Antibody Fv variants against a bacterial 4,5-dioxygenase

Target, a bacterial 4,5-dioxygenase: MAINGFHAHVYFDEHTFSQAAALCQAAHQRFSIPMGHMHRKPVGPHPCWSCQLTLPRRLVGEVIPWLMASRNGLTVFVHGLSGDDLRDHTELVMWLGDSLPLDLSTFGLSP

Starting Fv: VH: EVTLKESGPALVKPTQTLTLTCTFSGFSLSDPNYGVGWIRQPPGKALEWLANIYFLDFKHYNPSLKNRLTISKDTSKNQVVLTMTNMDPVDTATYYCARVDTKGISVWGQGTMVTVSS VL: DIQMTQSPSSLSASVGDRVTITCLASEDIDGYLAWYQQKPGKAPKLLIYAASKLQSGVPSRFSGSGSGTDYTLTISSLQPEDFATYYCQQYFRASYTFGGGTKVEIK

The predicted pose of the binder on its target:
């Protein structure tokens, strides 16, 4: 299954909101990549507040190292985009920082 | 209610610098979810994006025009300023400011016509 | 820059017709595509964002579809007030680009 791109979800809370906003905007500025909404509630499978960055496959090799160096303690959940949401969030994953349990009920579990 | 209004000269001479001000209300550039952009449209022609500015003074410019454009903001006044150097008659257009967000360009100003002629 | 090729450049149709306008991006834009309507002498207005999501207050006869590089705006039953020029625009990269526009004339 080909991976056509990636999402990187920057996780935060009320105390780290400003730090997360600065990180996401800096990524948007530096790499010209889409920055999503700064959510002040859990959305989708994400267990806390988050903001999505969309990483084209061509840029992933530049963006991920930059995120590693710049996240400064923020957890970043990275996953591939294969067309299969459950696989994307279970198999095609990378965590910058400690991993967190995702709410996978939104994708429907398969045996 | 979100509104944006453009102000500046209706007529400039070739080689002069154009300065346009966008005054907006109903949102703030202290909110990282919003930005302000500028778009122009020559009479009878397509839309052309010029520049965006965001909450931490992050900026993006149209690559073909970046050497001529400067965008700045005053967050406390809800104002964004665009300058464009070395104006030419081909730069005659309606200039719009607009709110930008995760929907692209969500709200547009009414536009201001700028004519460049001697 | 991502080039946006919009077609047709103009069309004429009767009230009640189904109208389709296409927009081709020079590279995959992952659904970061908006459609705008502009009536003569007026500022553009957002119709569709994220390729297929209808902006609040836009009539349901407007719809968007597509993925990757190929996108379509559809007006299911053309109305007299739909006389306008329509633009697609990508916001996948921070440097936005527009299609050339499609002028829709009502017969």
């Amino acid at each position: 299954m080909a991976i056509n791109g990636f999402h990187a979800h920057v996780y935060f809370d009320e105390h780290t909101f400003s730090q997360a906003a600065a990180l996401c905007q800096a990524a948007h500025q530096r790499f010209s990549i889409p920055m999503g909404h700064m959510h002040r509630k859990p959305v989708g499978p994400h267990p806390c507040w988050s903001c999505q960055l969309t990483l084209p496959r061509r840029l992933v090799g530049e963006v991920i190292p930059w995120l590693m160096a710049s996240r400064n303690g923020l957890t970043v959940f990275v996953h591939g985009l294969s067309g299969d949401d459950l696989r994307d969030h279970t198999e095609l994953v990378m965590w910058l920082g400690d991993s967190l349990p995702l709410d996978l009920s939104t994708f429907g579990l398969s045996p | 209610e979100v509104t944006l209004k453009e102000s500046g000269p209706a007529l400039v001479k070739p080689t002069q610098t154009l300065t346009l001000t966008c005054t907006f209300s109903g949102f703030s550039l202290s909110d990282p979810n919003y930005g302000v952009g500028w778009i122009r449209q020559p009479p009878g022609k397509a839309l052309e994006w010029l520049a965006n500015i965001y909450f931490l003074d992050f900026k993006h410019y149209n690559p073909s025009l970046k050497n001529r454009l400067t965008i700045s903001k005053d967050t406390s006044k809800n104002q964004v300023v665009l300058t464009m150097t070395n104006m030419d008659p081909v730069d005659t257009a309606t200039y719009y400011c607009a709110r930008v967000d995760t929907k692209g360009i969500s709200v547009w100003g009414q536009g201001t016509m700028v004519t460049v002629s001697s | 820059d991502i080039q946006m090729t919009q077609s047709p450049s103009s069309l004429s149709a009767s009230v009640g017709d189904r109208v389709t306008i296409t927009c081709l991006a020079s590279e995959d834009i992952d659904g970061y595509l908006a459609w705008y309507q502009q009536k003569p002498g007026k500022a553009p207005k957002l119709l569709i964002y994220a390729a297929s999501k209808l902006q609040s207050g836009v009539p349901s006869r407007f719809s968007g579809s597509g993925s990757g590089t190929d996108y379509t705006l559809t007006i299911s039953s053309l109305q007299p007030e739909d006389f306008a020029t329509y633009y697609c625009q990508q916001y996948f990269r921070a440097s936005y680009t527009f299609g050339g526009g499609t002028k829709v004339e009502i017969k």

Binder residues carry H: for the heavy chain or L: for the light chain, and residues without a prefix belong to the target. Numbering is sequential along each chain and follows no antibody scheme. All structures and outcomes here were computed by a predictive model, not measured in an assay.

The site combined a helical face, running from Phe17 to Gln29, with a loop from Ser32 to Met38 and a strand bearing Thr54 and Pro56, close to Arg58. In the starting model, CDR-H2 lay along the helix, CDR-H1 reached both the helix and the end of the loop, and CDR-H3 met Gly36 and His37. The light chain covered Ser32, Pro34 and the strand. Each variant was made from, and compared with, the best design so far, called the parent.

With L:F92L in place, the target was predicted to be engaged far worse than by the parent. In CDR-L3, L:Phe92 had rested against Pro34 and Pro56, whereas the leucine variant could not be placed reliably. Aromatic rings stack well on prolines, and a smaller, branched side chain probably could not span this pair.

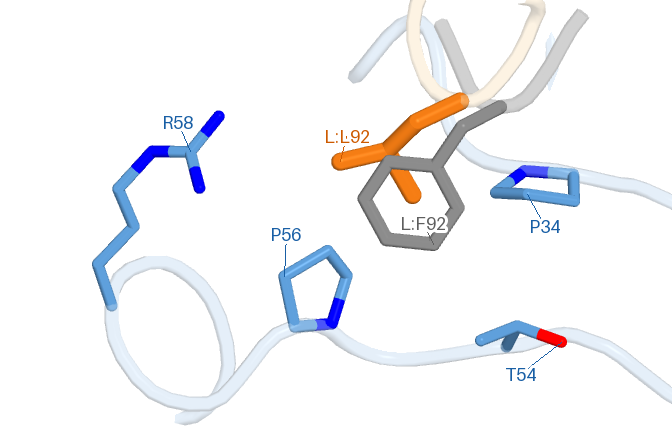
L:F92L beside Pro34, Thr54, Pro56 and Arg58, with the old side chain in gray, the new one in orange and target residues in blue. In every panel, a dashed line is a polar contact in that particular model; the description keeps to bonds found in a majority of the models.

Once H:N33D/H:Y54W/H:H60S/L:R93L was introduced, the Fv became a far weaker predicted binder, with no dependable pose. In the parent, H:Asn33 hydrogen-bonded to the Met38 backbone, H:Tyr54 lay against Gln25 and His28, H:His60 met Gln29, and L:Arg93 bonded to the Ser32 backbone. Aspartate lacks the hydrogen-bond donor of asparagine and tryptophan adds bulk, but neither could be singled out as the cause.

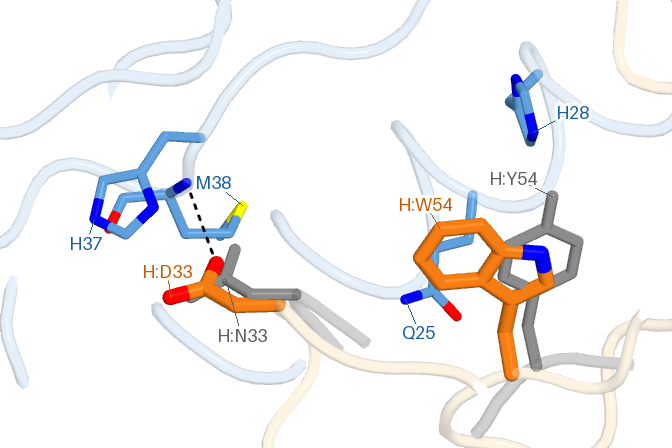
H:N33D/H:Y54W with Gln25, His28, His37 and Met38.

H:F58R/L:S95P, when placed in the parent, shifted predicted binding very unfavorably. H:Phe58 in CDR-H2 had covered Gln25, Ala26 and Gln29 on the helix, while L:Ser95 in CDR-L3 only grazed Ser32. The new pose was uncertain. Trading a flat hydrophobic ring for a flexible charge may have hurt, as may constraining CDR-L3 with proline.

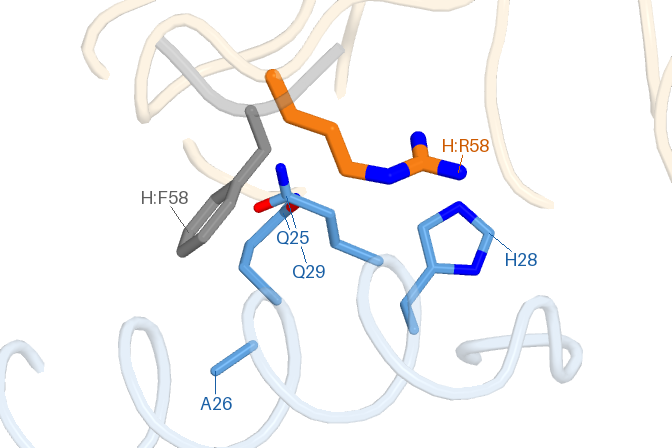
H:F58R with Gln25, Ala26, His28 and Gln29.

For L:A94L, the computed call was far worse. L:Ala94 in CDR-L3 had sat against Ser32 and hydrogen-bonded to it through its own backbone. The variant had no trustworthy placement, which suggested that leucine was too large for a spot where the main chain approached the target so closely.

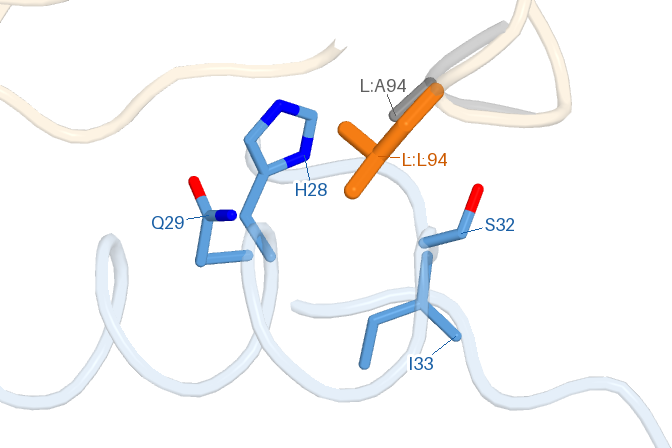
L:A94L laid onto the parent's pose, with His28, Gln29, Ser32 and Ile33.

With H:L56Y/H:H60L/H:T102S/L:R93S in place, modelled engagement was much poorer than the parent's. The original side chains had touched Ala22 (H:Leu56), Gln29 (H:His60), Gly36 and His37 (H:Thr102), and Ser32 (L:Arg93). Helix and loop contacts were altered together and no reliable pose remained, so the loss could not be traced to one mutation.

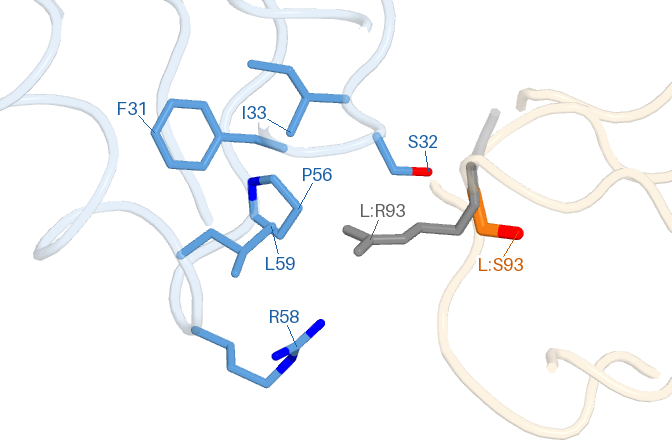
L:R93S laid onto the parent's pose, with Phe31, Ser32, Ile33 and Arg58.

Introducing H:N33D/H:H60S/L:Y32F/L:R93L made the Fv a far weaker binder in the prediction and left its position unresolved. Phenylalanine removed the hydroxyl of L:Tyr32, a CDR-L1 residue that had lain on Pro34 and hydrogen-bonded to Thr54. The other mutations, facing Met38, Gln29 and Ser32, had already appeared together in a poor variant, so the value of that hydroxyl remained unclear.

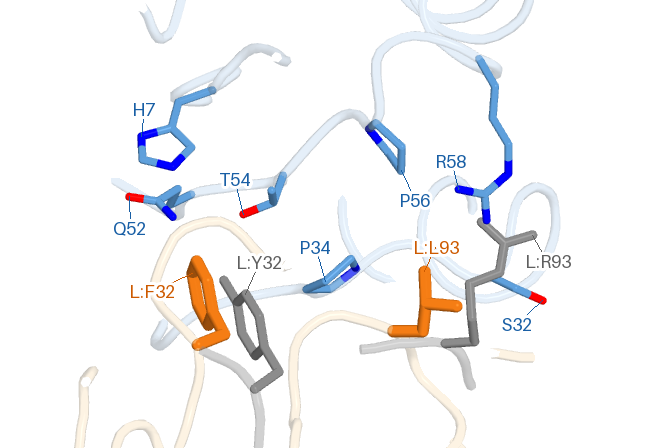
L:R93L/L:Y32F with Ser32, Pro34, Thr54 and Arg58.

H:T102E shifted predicted binding favorably and was carried forward. In CDR-H3, threonine had contacted Gly36 and His37, while glutamate contacted only Gly36. Elsewhere, H:Tyr54 gained a hydrogen bond to His28. The glutamate formed no salt bridge and its own contacts did not explain the gain, which may have reflected a small resettling of the heavy chain.

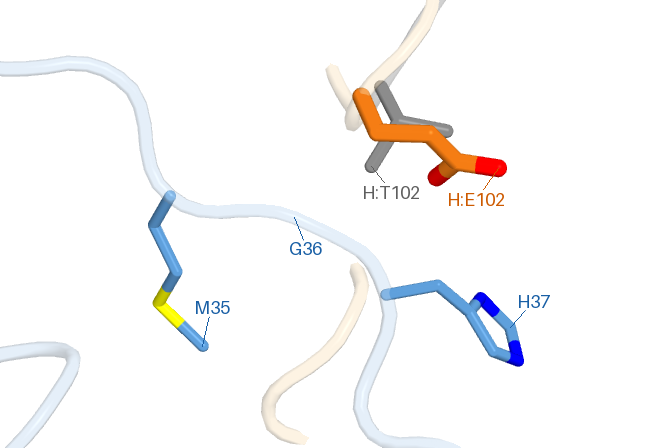
H:T102E with Met35, Gly36 and His37.

The prediction for H:F58L/L:E27T/L:Y32T/L:R93T was far worse than for the new parent. The mutations removed the H:Phe58 ring from the helix, the L:Tyr32 ring from Pro34 and Thr54, a salt bridge between L:Glu27 and Arg58, and hydrogen bonds from L:Arg93 to the Phe31 and Ser32 backbone. No credible pose emerged. Loss of aromatic packing was a plausible cause, though it was not isolated.

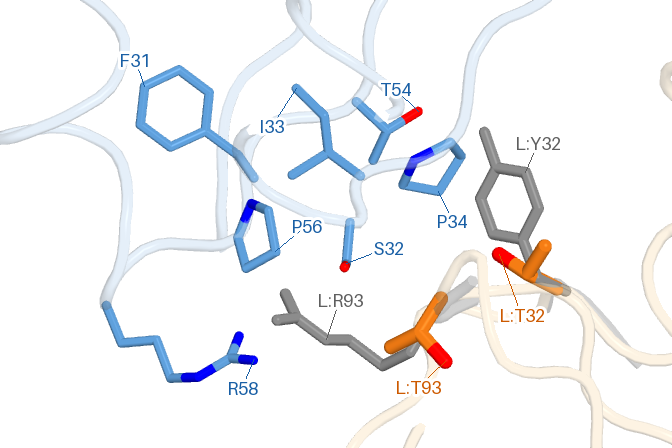
L:R93T/L:Y32T with Phe31, Ser32, Pro34, Thr54 and Arg58.

With H:P32D in place, the Fv was expected to engage the target far worse than the parent did. H:Pro32 in CDR-H1 had nestled among Phe17, Ala21 and Met38, and the aspartate variant found no settled position. Burying a carboxylate in this hydrophobic patch was probably costly, and the CDR may also have needed the rigidity of proline.

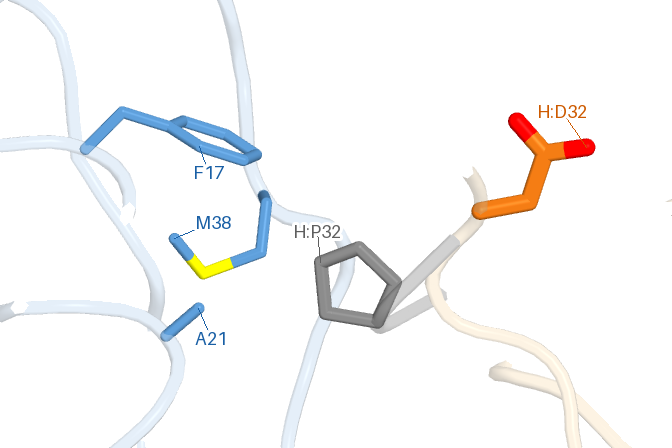
H:P32D laid onto the parent's pose, with Phe17, Ala21 and Met38.

Once L:Y32L was introduced, the Fv became a much weaker modelled binder. Tyrosine had supplied both packing against Pro34 and Thr54 and a hydrogen bond to Thr54, while the contacts of leucine could not be assigned with confidence. This single mutation suggested that hydrophobicity alone was insufficient here, although it did not separate the ring's contribution from the hydroxyl's.

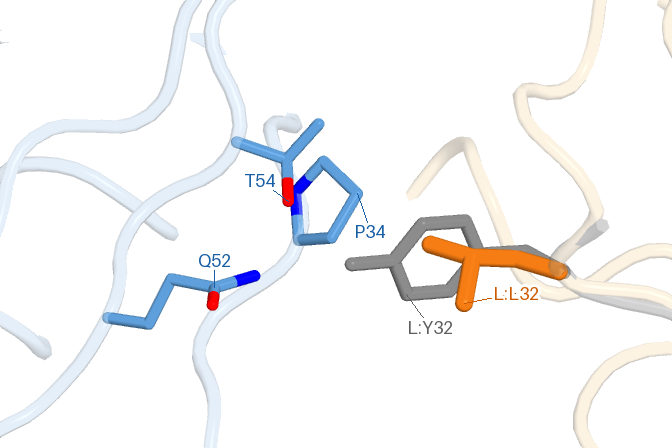
L:Y32L with Pro34, Gln52 and Thr54.

L:D30H, placed in the parent, moved computed binding in a favorable direction and was kept. The aspartate in CDR-L1 had only brushed Thr54, whereas histidine settled against Pro56. A largely neutral ring probably suited the nonpolar face of that proline better than a short, charged side chain.

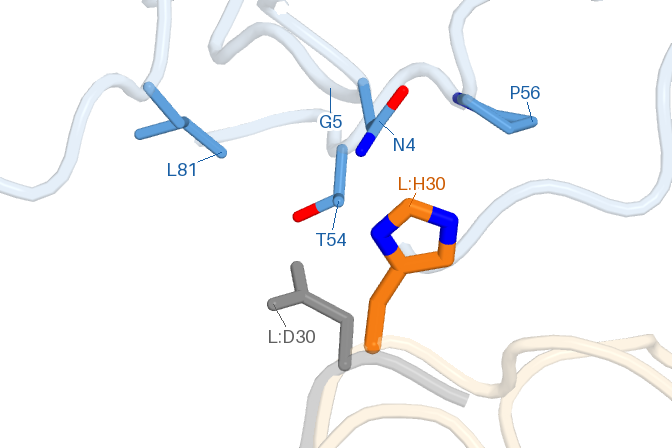
L:D30H with Gly5, Thr54, Pro56 and Leu81.

For H:H60S/L:G31K/L:R93H/L:A94T, the predicted call was better, and the whole set entered the parent. L:Thr94 added packing against His28 and hydrogen-bonded to Ser32 through its side chain, where alanine had used its backbone. L:His93 stayed against Ser32, giving up arginine's hydrogen bonds but also removing a positive charge near Arg58. H:Ser60 lost the histidine's contacts with His28 and Gln29, the H:Lys59 backbone lost its bond to Gln29, and neither L:Gly31 nor L:Lys31 made lasting contact. The threonine's fit and reduced repulsion may have outweighed the losses, but neither was tested alone.

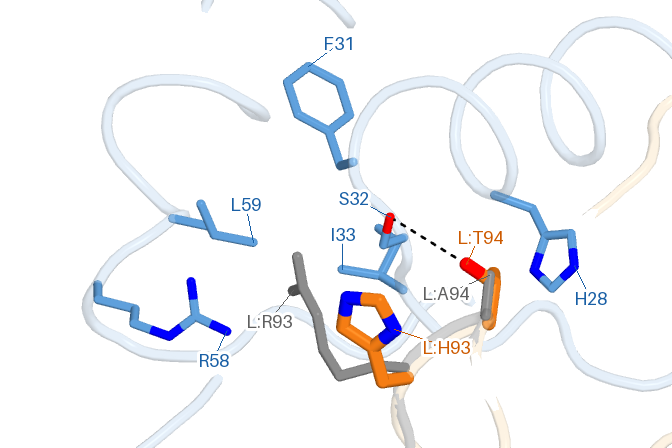
L:R93H/L:A94T with His28, Phe31, Ser32 and Arg58.

With L:H30M/L:H93G in place, predicted engagement was better than the parent's, and both mutations were retained. L:Met30 reached Thr54 as well as Pro56, while L:Gly93 traded packing against Ser32 for glancing contact with His28 and Ser32 through Pro34. Backbone hydrogen bonds from H:Lys59 to Gln29 and from L:Thr94 to Ser32 formed, although H:Tyr54 lost touch with His28. Flexible methionine may have fitted the strand better, or glycine may have let CDR-L3 seat more closely.

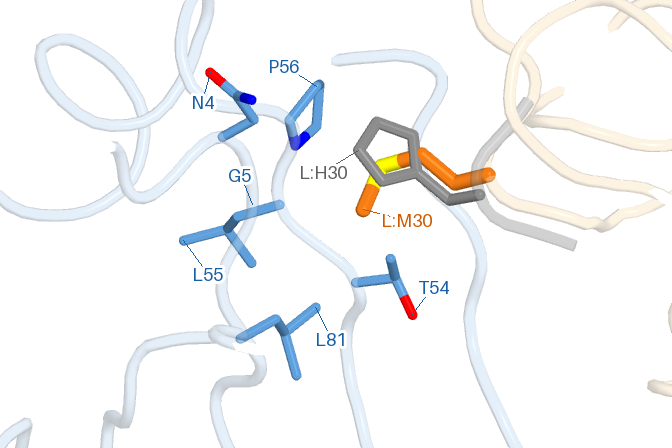
L:H30M with Thr54, Leu55, Pro56 and Leu81.

Once H:Y54F was introduced, the Fv was predicted to bind neither more tightly nor more weakly, and the parent was kept. Both rings lay against Gln25 from CDR-H2. The tyrosine no longer bonded to His28 in this parent, so its hydroxyl appeared dispensable.

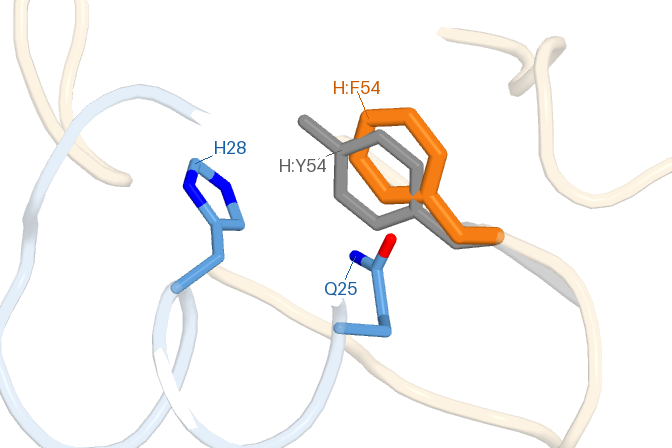
H:Y54F with Gln25 and His28.

H:F55M left modelled binding about where it was and was not adopted. Phenylalanine in CDR-H2 had touched Ala21 and Gln25, and methionine retained only Gln25. Another sizeable hydrophobic side chain seemed adequate, with the Ala21 contact from this position adding little.

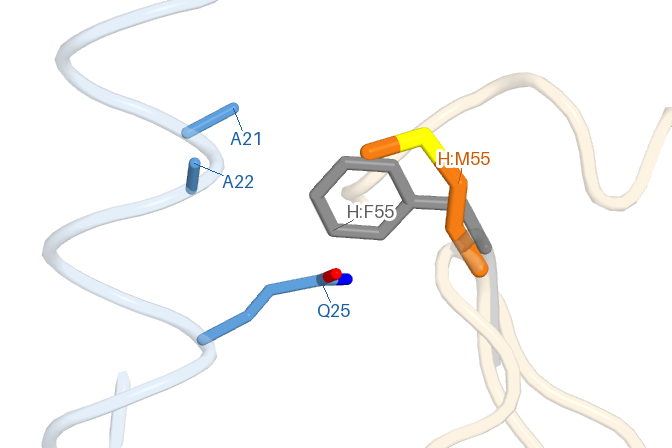
H:F55M with Ala21, Ala22 and Gln25.

For L:E27W, the computed call was no real difference, so glutamate stayed. Its salt bridge from CDR-L1 to Arg58 gave way to tryptophan packing against the same residue. An indole can lie favorably against arginine, so one interaction may have replaced the other, or neither may have mattered much.

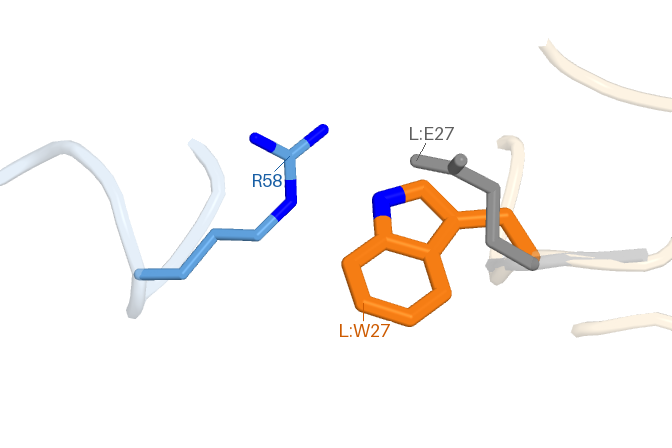
L:E27W with Arg58.

With H:E102S in place, the target was predicted to be engaged about as well as by the parent, which remained unchanged. Glutamate touched Gly36 and His37 in this background, and serine touched only Gly36. The tie argued against a need for negative charge or length here, despite the earlier gain over threonine.

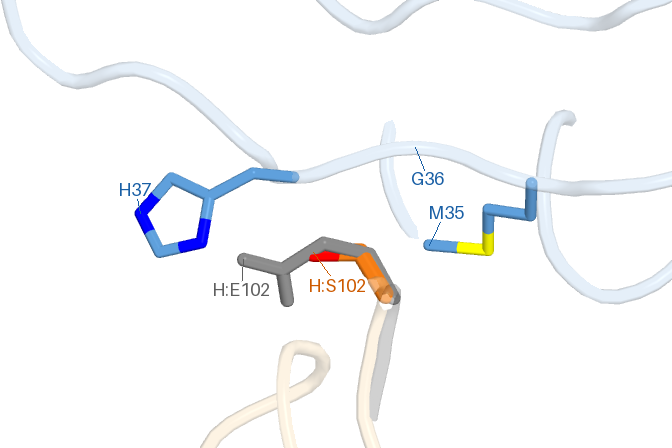
H:E102S with Met35, Gly36 and His37.

Introducing H:Y54L produced neither a tighter nor a weaker predicted binder, and tyrosine was retained. Leucine rested against Gln25 as tyrosine had. Taken with the phenylalanine variant, this suggested that the position could pack against the helix without a hydroxyl or an aromatic ring.

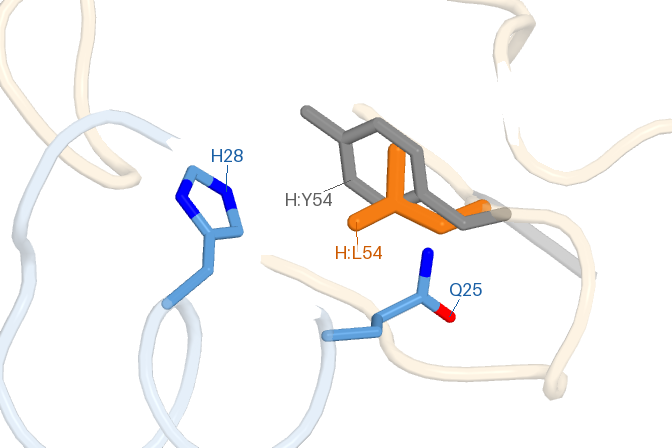
H:Y54L with Gln25 and His28.

The best design overall carried H:H60S/H:T102E/L:D30M/L:G31K/L:R93G/L:A94T. It was predicted to bind far better than the starting Fv, and its interface was modelled with confidence.

Final Fv: VH: EVTLKESGPALVKPTQTLTLTCTFSGFSLSDPNYGVGWIRQPPGKALEWLANIYFLDFKSYNPSLKNRLTISKDTSKNQVVLTMTNMDPVDTATYYCARVDEKGISVWGQGTMVTVSS VL: DIQMTQSPSSLSASVGDRVTITCLASEDIMKYLAWYQQKPGKAPKLLIYAASKLQSGVPSRFSGSGSGTDYTLTISSLQPEDFATYYCQQYFGTSYTFGGGTKVEIK

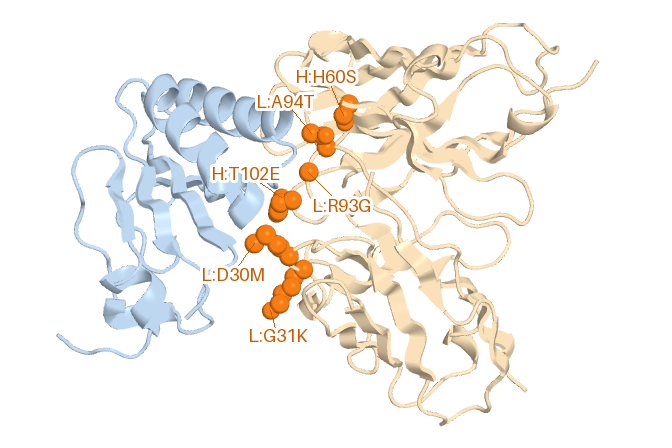
The whole final complex, with the target in pale blue, the binder in pale orange and side chains that differ from the start as orange spheres.

Against this target, the predictions favored light-chain aromatics over the prolines: L:Phe92 on Pro34 and Pro56, and L:Tyr32 on Pro34 with a hydrogen bond to Thr54. They also favored nonpolar H:Pro32 in the patch formed by Phe17, Ala21 and Met38. Beside Pro56, an uncharged residue able to pack, L:His30 or L:Met30, was preferred to aspartate. Near Ser32, the best design used the compact pair L:Gly93 and L:Thr94, which offered hydrogen bonds without a positive charge beside Arg58, although both arrived alongside other mutations. It also kept the H:Phe58 ring on the helix and the H:Asn33 amide at the Met38 backbone, positions changed only in combinations that fared poorly.

The predictions were more permissive at H:Tyr54 and H:Phe55, where other hydrophobic residues maintained contact with Gln25, and at L:Glu27 and H:Glu102, where the charge could be dropped. The clearest things to avoid were leucine in place of L:Tyr32 or L:Phe92, a carboxylate in place of H:Pro32, and a bulky hydrophobic side chain where L:Thr94 met Ser32.